# Mutating a minibinder against a Cardinium flagellin N-methylase domain protein

The binder covers a surface made of strands, short helical stretches and loops, where nonpolar side chains lie among charged ones. That surface belongs to a flagellin N-methylase domain-containing protein from Cardinium.

Target sequence: MNATNEKGEFWLTTPLEQMTPTQWESLCDGCGKCCLLKIKEAETEEVRTTKICCRLLNTRTCQCSNYRERFRYVDDCIKLNPTNIKTITWLPKSCAYRLVKEKKALPDWHPLMTKDPQSTIKSGHSVKSFVVHPALVNKPITNYLLEEPIH

Starting binder, 94 residues: MLLSEREKFENNLRIVTERILDEDTGETRTVEKFLDKKNRLALQLTQEYDKNGKPIGAAVTHKGKTWRLLGVSPKRWRHYRRKSREAILEEYAQ

Predicted starting complex, target first:
């Protein structure tokens, strides 16, 4: 119906390697899923995700609180770039970086589609409803396991 | 090879802390076991170090399962270790 609304959308036409830093960073939907602590069961080797996030994640906005310098303060933070995205297989199915790599459409709720920076949270696709900041952890970490896999 | 072993009692738990050396690699690990009155494991906290003393891994054993922490810095592990210890001690405080 409104095909012209997709005209000029950079994620459809711009190769990942040619995106400007602003374009690259705007792909992040702010879901917060990749910031969750993961643990592996020794016996089964099953990887499970917890509700516990990186200490730099702002749990109200699901954005990194010091994004530009996050690697100075969190030494285990993973920086996605156009090169390493090709080998990373663990991104959530809804992650825009994964979707663009796989040449798939962005979800209708993605901020680039809605023009609303809060749409990921409003649509219930962020970790905001369940995320626990590391400072608020008061039980063994196994108590924070998510019951459902994160896609 | 067992390098050291320490035992204490707190809140109805016997807490055994072992420091273990792998003589072939020079790696060490610190294992803190929380044992109830029937000698069942209530919690185990493991921290692993390379031959130079650098942390290289961590694990939690709780409710019969052992979980290795993925992508966790030594600072974050110390935080989760402290919280886990506090919680298990409170659970057994009566």
């Amino acid at each position: 119906m409104n095909a012209t609304n997709e005209k000029g959308e950079f994620w459809l036409t711009t190769p990942l390697e040619q995106m400007t830093p602003t374009q690259w960073e705007s792909l992040c939907d702010g879901c917060g899923k990749c910031c969750l602590l993961k643990i592996k069961e020794a016996e089964t080797e099953e990887v499970r995700t917890t509700k516990i996030c990186c200490r730099l994640l702002n749990t109200r906005t699901c954005q990194c609180s010091n994004y530009r310098e996050r690697f100075r303060y969190v030494d285990d933070c993973i920086k996605l770039n156009p090169t390493n995205i090709k080998t990373i297989t663990w991104l959530p199915k809804s992650c825009a970086y994964r979707l663009v790599k796989e040449k798939k459409a962005l979800p209708d709720w993605h901020p680039l589609m809605t023009k609303d920076p809060q749409s990921t949270i409003k649509s219930g696709h962020s970790v905001k409803s369940f995320v626990v900041h590391p400072a608020l952890v008061n039980k063994p970490i196994t108590n924070y396991l998510l019951e459902e896999p994160i896609h | 090879m067992l390098l050291s072993e320490r035992e204490k009692f707190e809140n109805n738990l016997r807490i055994v802390t072992e420091r273990i050396l792998d003589e072939d690699t020079g790696e060490t690990r610190t294992v803190e076991k929380f044992l109830d009155k029937k000698n069942r494991l209530a919690l185990q906290l493991t921290q692993e170090y390379d031959k130079n003393g650098k942390p290289i891994g961590a694990a939690v054993t709780h409710k019969g399962k052992t979980w290795r922490l993925l992508g966790v810095s030594p600072k974050r592990w110390r935080h989760y270790r402290r919280k886990s210890r506090e919680a298990i001690l409170e659970e057994y405080a009566q």

All structures and binding effects here come from computation, not from measurement. Each design mutates the parent, meaning the best binder so far. Residues belong to the binder unless marked as the target's.

## Design 1: Lys83 to Met

Problem: In which direction does Lys83 to Met push predicted binding?

Solution: Nowhere; it stays about level. Both side chains rest against target Val137 from the binder's helix, suggesting that this contact needs no positive charge.

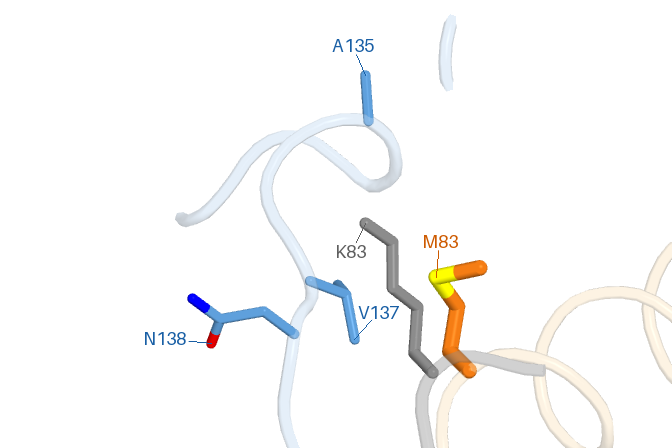
Lys83 to Met near target Val137, with the old side chain gray, the new one orange and target residues blue. Each close-up shows one of several predicted models, with close polar atoms joined by dashes; some don't hold up in repeat predictions, and the text doesn't count them.

## Design 2: His79 to Ser

Problem: Does His79 to Ser help, hurt or leave predicted binding alone?

Solution: It is neutral. The helical histidine touches target Pro134 and hydrogen-bonds to its backbone. Serine makes no lasting contact, but Lys83 picks up a bond to that backbone, perhaps compensating.

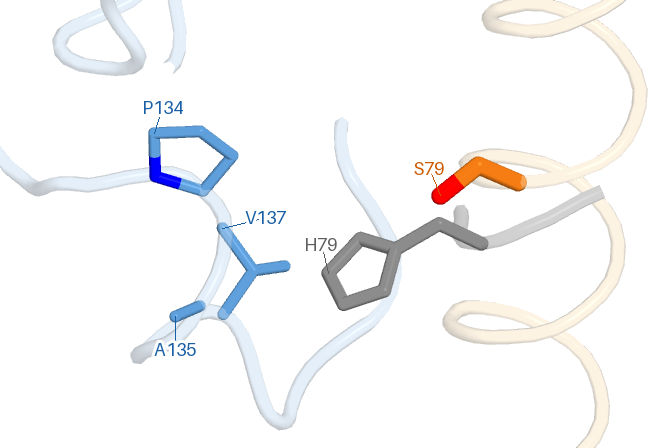
His79 to Ser near target Pro134.

## Design 3: His62 to Leu

Problem: If we change His62 to Leu, do we lose predicted affinity?

Solution: No, it is kept. From its strand, histidine contacts target Pro140 and Thr142, hydrogen-bonding to the latter. Leucine only grazes them, so that bond appears dispensable.

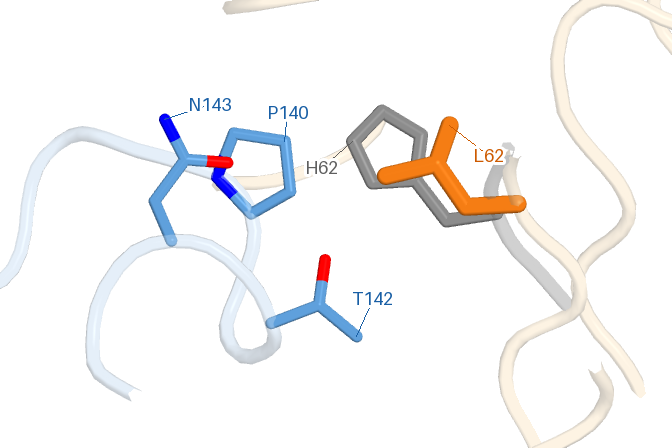
His62 to Leu near target Pro140 and Thr142.

## Design 4: Lys65 to His

Problem: Does Lys65 to His make a weaker binder in the model?

Solution: Yes, weaker. Lysine, on the strand running alongside the target, lies against target Glu41, which histidine hardly reaches. Length and positive charge probably suit this acidic neighbor.

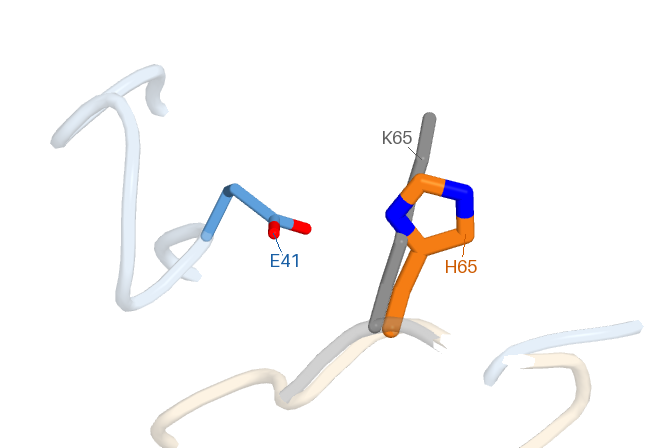
Lys65 to His near target Glu41.

## Design 5: Thr66 to Ile

Problem: Which way does Thr66 to Ile move computed binding?

Solution: Neither way. Both residues contact target Ala42 and form a backbone-to-backbone hydrogen bond with it, which needs no side-chain hydroxyl.

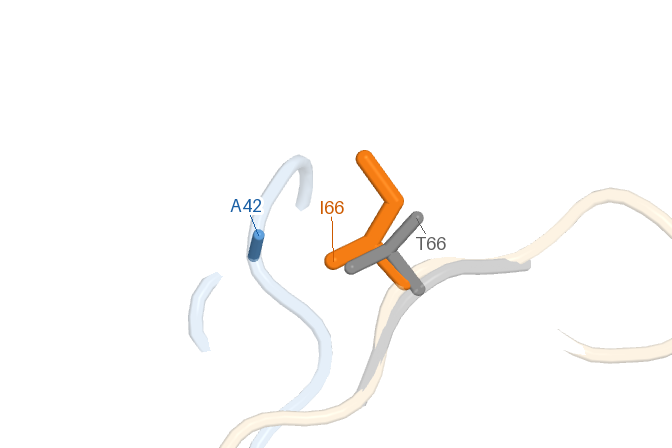
Thr66 to Ile near target Ala42.

## Design 6: Lys83 to Glu

Problem: How should we rate Lys83 to Glu for predicted binding?

Solution: Neutral. Glutamate keeps the contact with target Val137 and adds target Asn138. Even reversing the charge seems to matter little here.

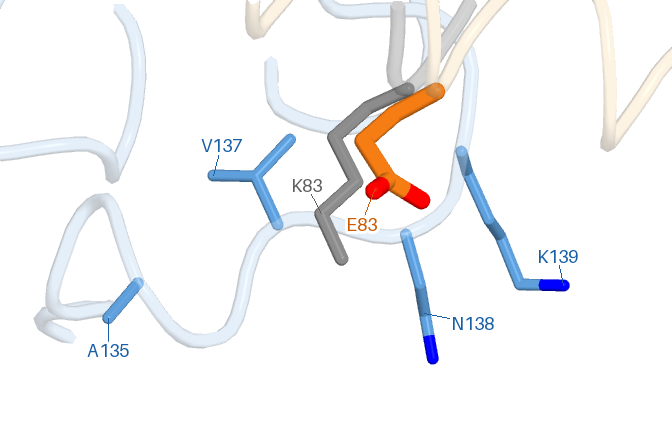
Lys83 to Glu near target Val137 and Asn138.

## Design 7: Val60 to Leu, Tyr80 to Phe, Ser84 to Pro

Problem: If we make these three mutations together, do we lose predicted affinity?

Solution: Yes, it falls. At strand position 60, leucine loosens valine's contact with target Ile141. In the helix, Phe80 retains tyrosine's contacts with target Leu37, Ile52 and Ile141, and Pro84 still meets target Pro140. This design alone cannot assign blame.

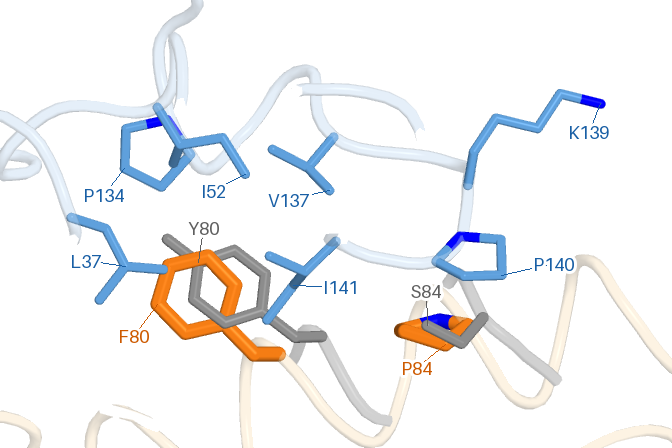
Tyr80 to Phe and Ser84 to Pro near target Leu37, Ile52, Pro140 and Ile141.

## Design 8: Ser84 to Tyr

Problem: Is Ser84 to Tyr expected to weaken the binder?

Solution: No, binding is essentially unchanged. Tyrosine keeps serine's contact with target Pro140, reaches target Ile141 and hydrogen-bonds to target Thr142. However, His62 loses its hold on target Pro140 and Thr142, and Leu69 leaves target Ile141, so gains and losses may cancel.

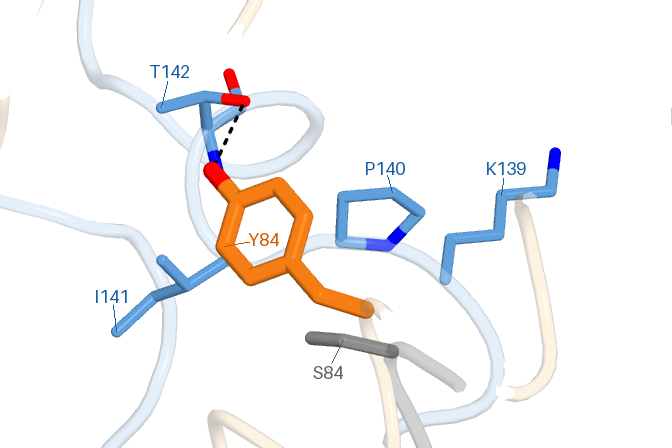
Ser84 to Tyr near target Pro140, Ile141 and Thr142.

## Design 9: Ser84 to Pro

Problem: In which direction does Ser84 to Pro alone push predicted binding?

Solution: Sharply downward. Serine sits against target Pro140; with proline, the complex cannot be placed reliably. Proline lacks a backbone amide hydrogen and may distort the helix. That makes it a suspect in design 7, although why it does less damage there is unclear.

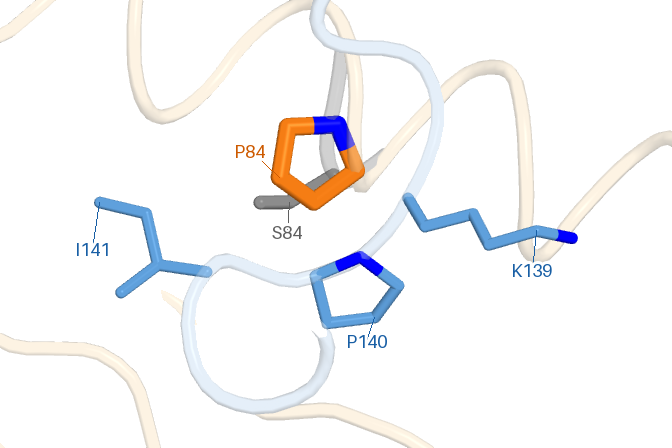
Ser84 to Pro near target Pro140.

## Design 10: His62 to Arg

Problem: Is His62 to Arg helpful, harmful or neutral in the model?

Solution: Neutral. Arginine stays against target Pro140 but gives up target Thr142, again suggesting that the hydrogen bond is optional.

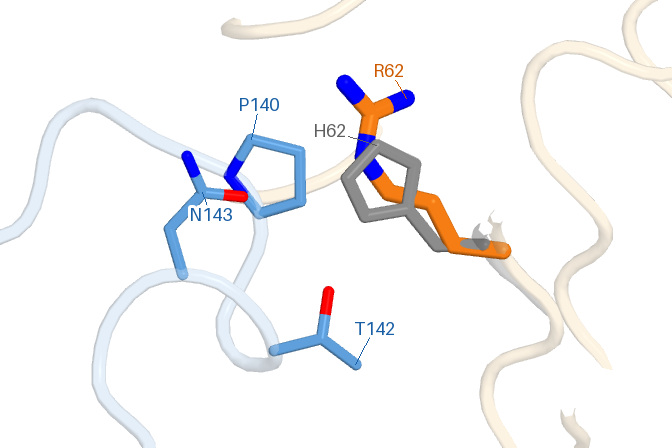
His62 to Arg near target Pro140 and Thr142.

## Design 11: Ile20 to Phe, His62 to Leu, Tyr80 to Leu

Problem: If we combine these mutations, do we lose computed affinity?

Solution: No, it holds. Strand position 20 has no lasting target contact either way. Leu62 keeps only target Pro140, while Leu80 keeps target Ile52 and Ile141 but releases target Leu37. Arg76 and Lys83 gain hydrogen bonds to the target backbone, while Trp67 and Ser84 each lose a contact. Individual effects could be masking one another.

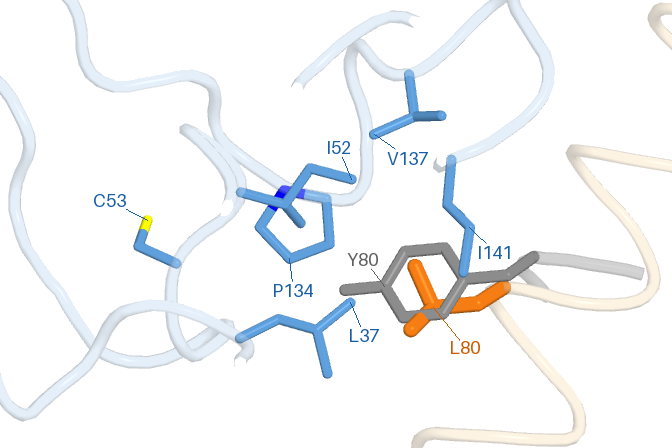
Tyr80 to Leu near target Leu37, Ile52 and Ile141.

## Design 12: Ala87 to Val

Problem: Does Ala87 to Val make a weaker binder, as modelled?

Solution: Yes, weaker. Both helical residues touch target Lys139 and Pro140, but with valine, His62 loses its hydrogen bond and Ser84 leaves target Pro140. The extra bulk may pry the helix away.

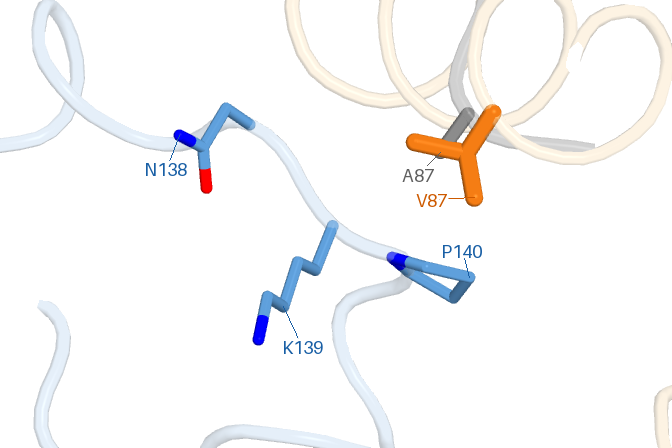
Ala87 to Val near target Lys139 and Pro140.

## Design 13: Gly71 to Arg

Problem: Which way does Gly71 to Arg push predicted binding?

Solution: Upward. The loop glycine only brushes target Asp76, whereas arginine reaches target Ile78 and Trp90. Its long chain and flat, charged tip plausibly suit these nonpolar and aromatic partners. This design becomes the parent.

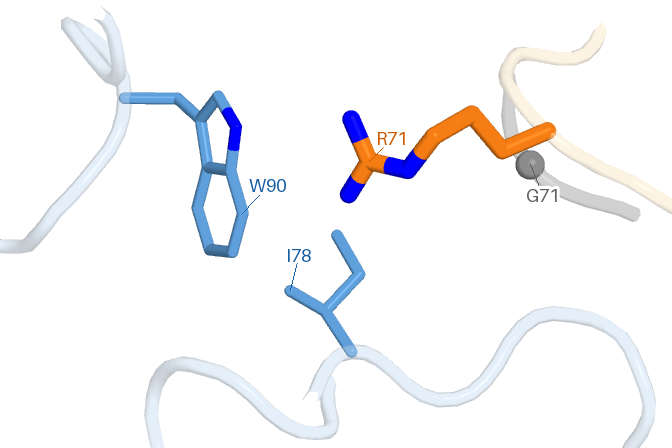
Gly71 to Arg near target Ile78 and Trp90.

## Design 14: Tyr80 to Leu

Problem: On the new parent, does Tyr80 to Leu help or hurt predicted binding, or neither?

Solution: It helps. Of tyrosine's target partners, Leu37, Ile52 and Ile141, leucine keeps only the last, and Arg71 loses target Ile78. Yet Ser73 now lies against target Asp76, and Arg76 and Lys83 hydrogen-bond to the backbones of target Cys53 and Ala135, respectively.

The smaller side chain may let the helix settle. Design 11 gains those same bonds without improving, so context seems to matter. Leu80 joins Arg71 in the parent.

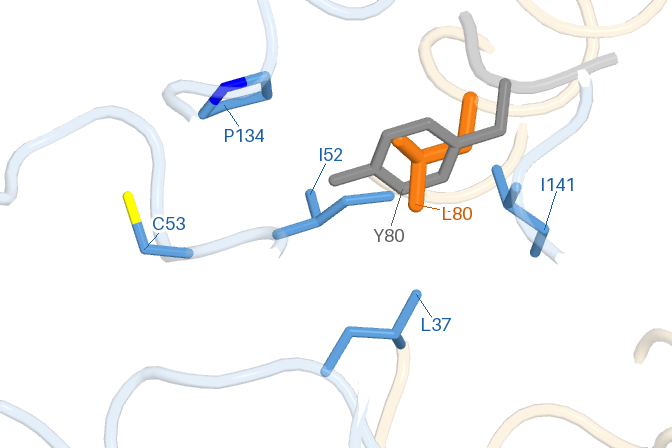
Tyr80 to Leu near target Leu37, Ile52, Cys53 and Ile141.

## Design 15: Arg68 to His, Leu69 to Ile, Arg76 to Ala

Problem: If we make all three mutations, do we lose predicted affinity?

Solution: No, we gain it. On the strand, His68 preserves the backbone pairing with target Lys40 and adds packing against target Lys40 and Ala42. Ile69 largely surrenders leucine's contacts with target Ile39 and Ile141. In the helix, Ala76 drops arginine's salt bridge to target Asp76 and its contacts with target Leu37 and Cys53.

Ser73 and Lys83 also lose hydrogen bonds, but Trp77 gains target Ile141, and Leu80 gains target Pro134 and Val137. Nonpolar packing may outweigh the polar losses, though no single mutation can be credited. All three pass into the parent.

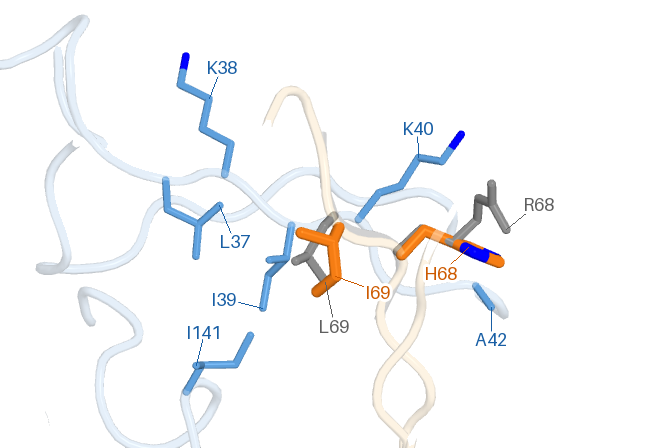
Arg68 to His and Leu69 to Ile near target Ile39, Lys40, Ala42 and Ile141.

## Design 16: Ser84 to Asn

Problem: Does Ser84 to Asn weaken computed binding?

Solution: No, it is about the same. Both small polar residues touch target Pro140 and hydrogen-bond to the backbone of target Ile141. Lys83 regains its bond to target Ala135 while Leu80 leaves target Ile141, apparently an even trade.

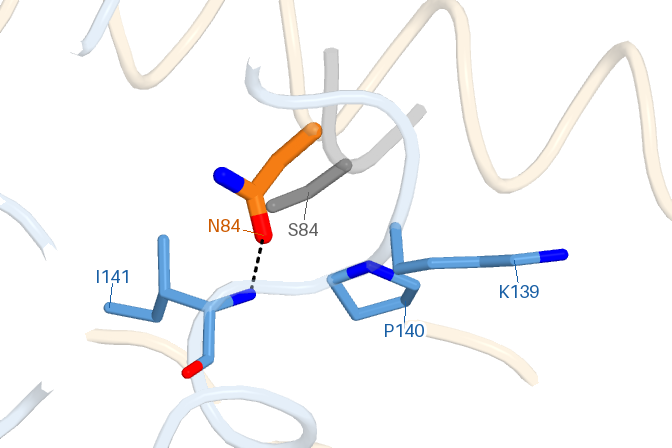
Ser84 to Asn near target Pro140 and Ile141.

## Design 17: Ser73 to Tyr

Problem: In which direction does Ser73 to Tyr push predicted binding?

Solution: Downward. The loop serine sits against target Asp75. Tyrosine meets target Val74 instead, and His68 stops packing against target Lys40. The ring may be too large for this spot.

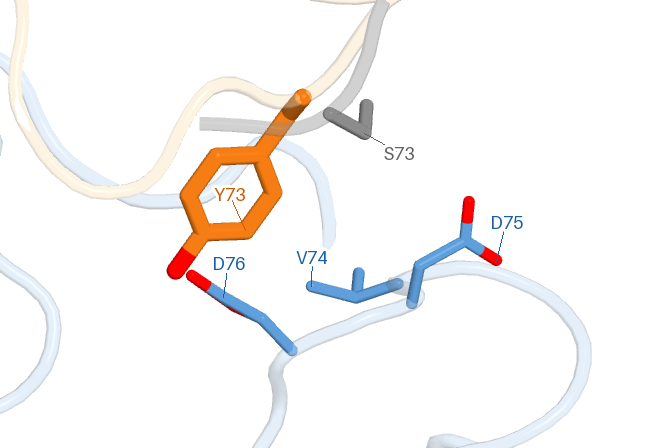
Ser73 to Tyr near target Val74 and Asp75.

## Design 18: Ala87 to Tyr

Problem: How does Ala87 to Tyr rate for predicted binding?

Solution: It hurts. Tyrosine still touches target Lys139 and Pro140, and Ile69 gains target Leu37 and Ile39. However, Val60, His68 and Leu80 lose target Ile141, Lys40 and Pro134, respectively. As with valine, added bulk seems to shift the interface.

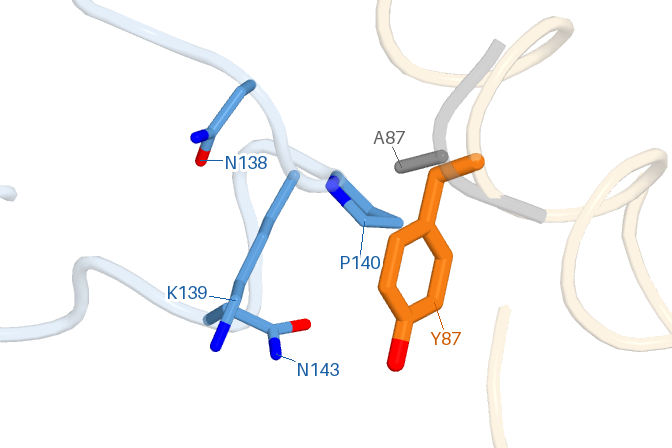
Ala87 to Tyr near target Lys139 and Pro140.

## What this target wants from a binder

The best binder is design 15, carrying His68, Ile69, Arg71, Ala76 and Leu80. It is predicted to bind far better than the start, with a confidently modelled interface.

Its sequence: MLLSEREKFENNLRIVTERILDEDTGETRTVEKFLDKKNRLALQLTQEYDKNGKPIGAAVTHKGKTWHILRVSPKAWRHLRRKSREAILEEYAQ

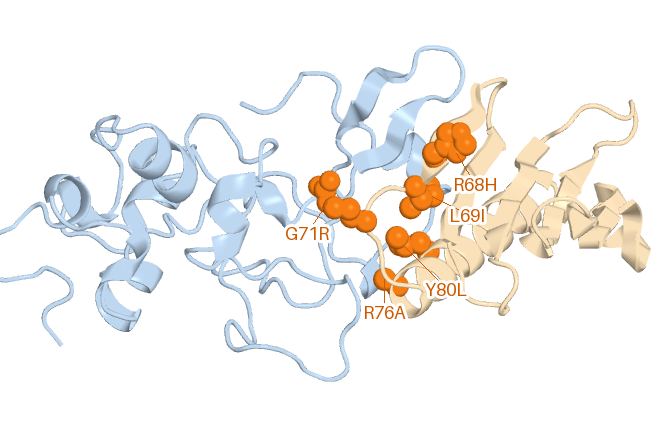
The final complex, with the target pale blue, the binder pale orange and side chains that differ from the start as orange spheres.

The predictions favor backbone pairing of binder positions 66, 68 and 70 with target Ala42, Lys40 and Lys38. Large nonpolar Trp67 and Leu70 pack broadly here, though neither is tested by mutation. Long, positive side chains suit position 65, beside target Glu41, and position 71, against target Trp90.

Around target Ile141, the favored arrangement is nonpolar: Val60, Trp77 and Leu80, with leucine preferred to tyrosine once Arg71 is present. His68, Ile69 and Ala76 are supported only as a set. Positions 62, 66, 79 and 83 tolerate the substitutions tried.

The predictions also favor keeping Ser73 and Ala87 small. They argue against histidine at 65, tyrosine at 73, valine or tyrosine at 87 and, most strongly, proline at helical position 84.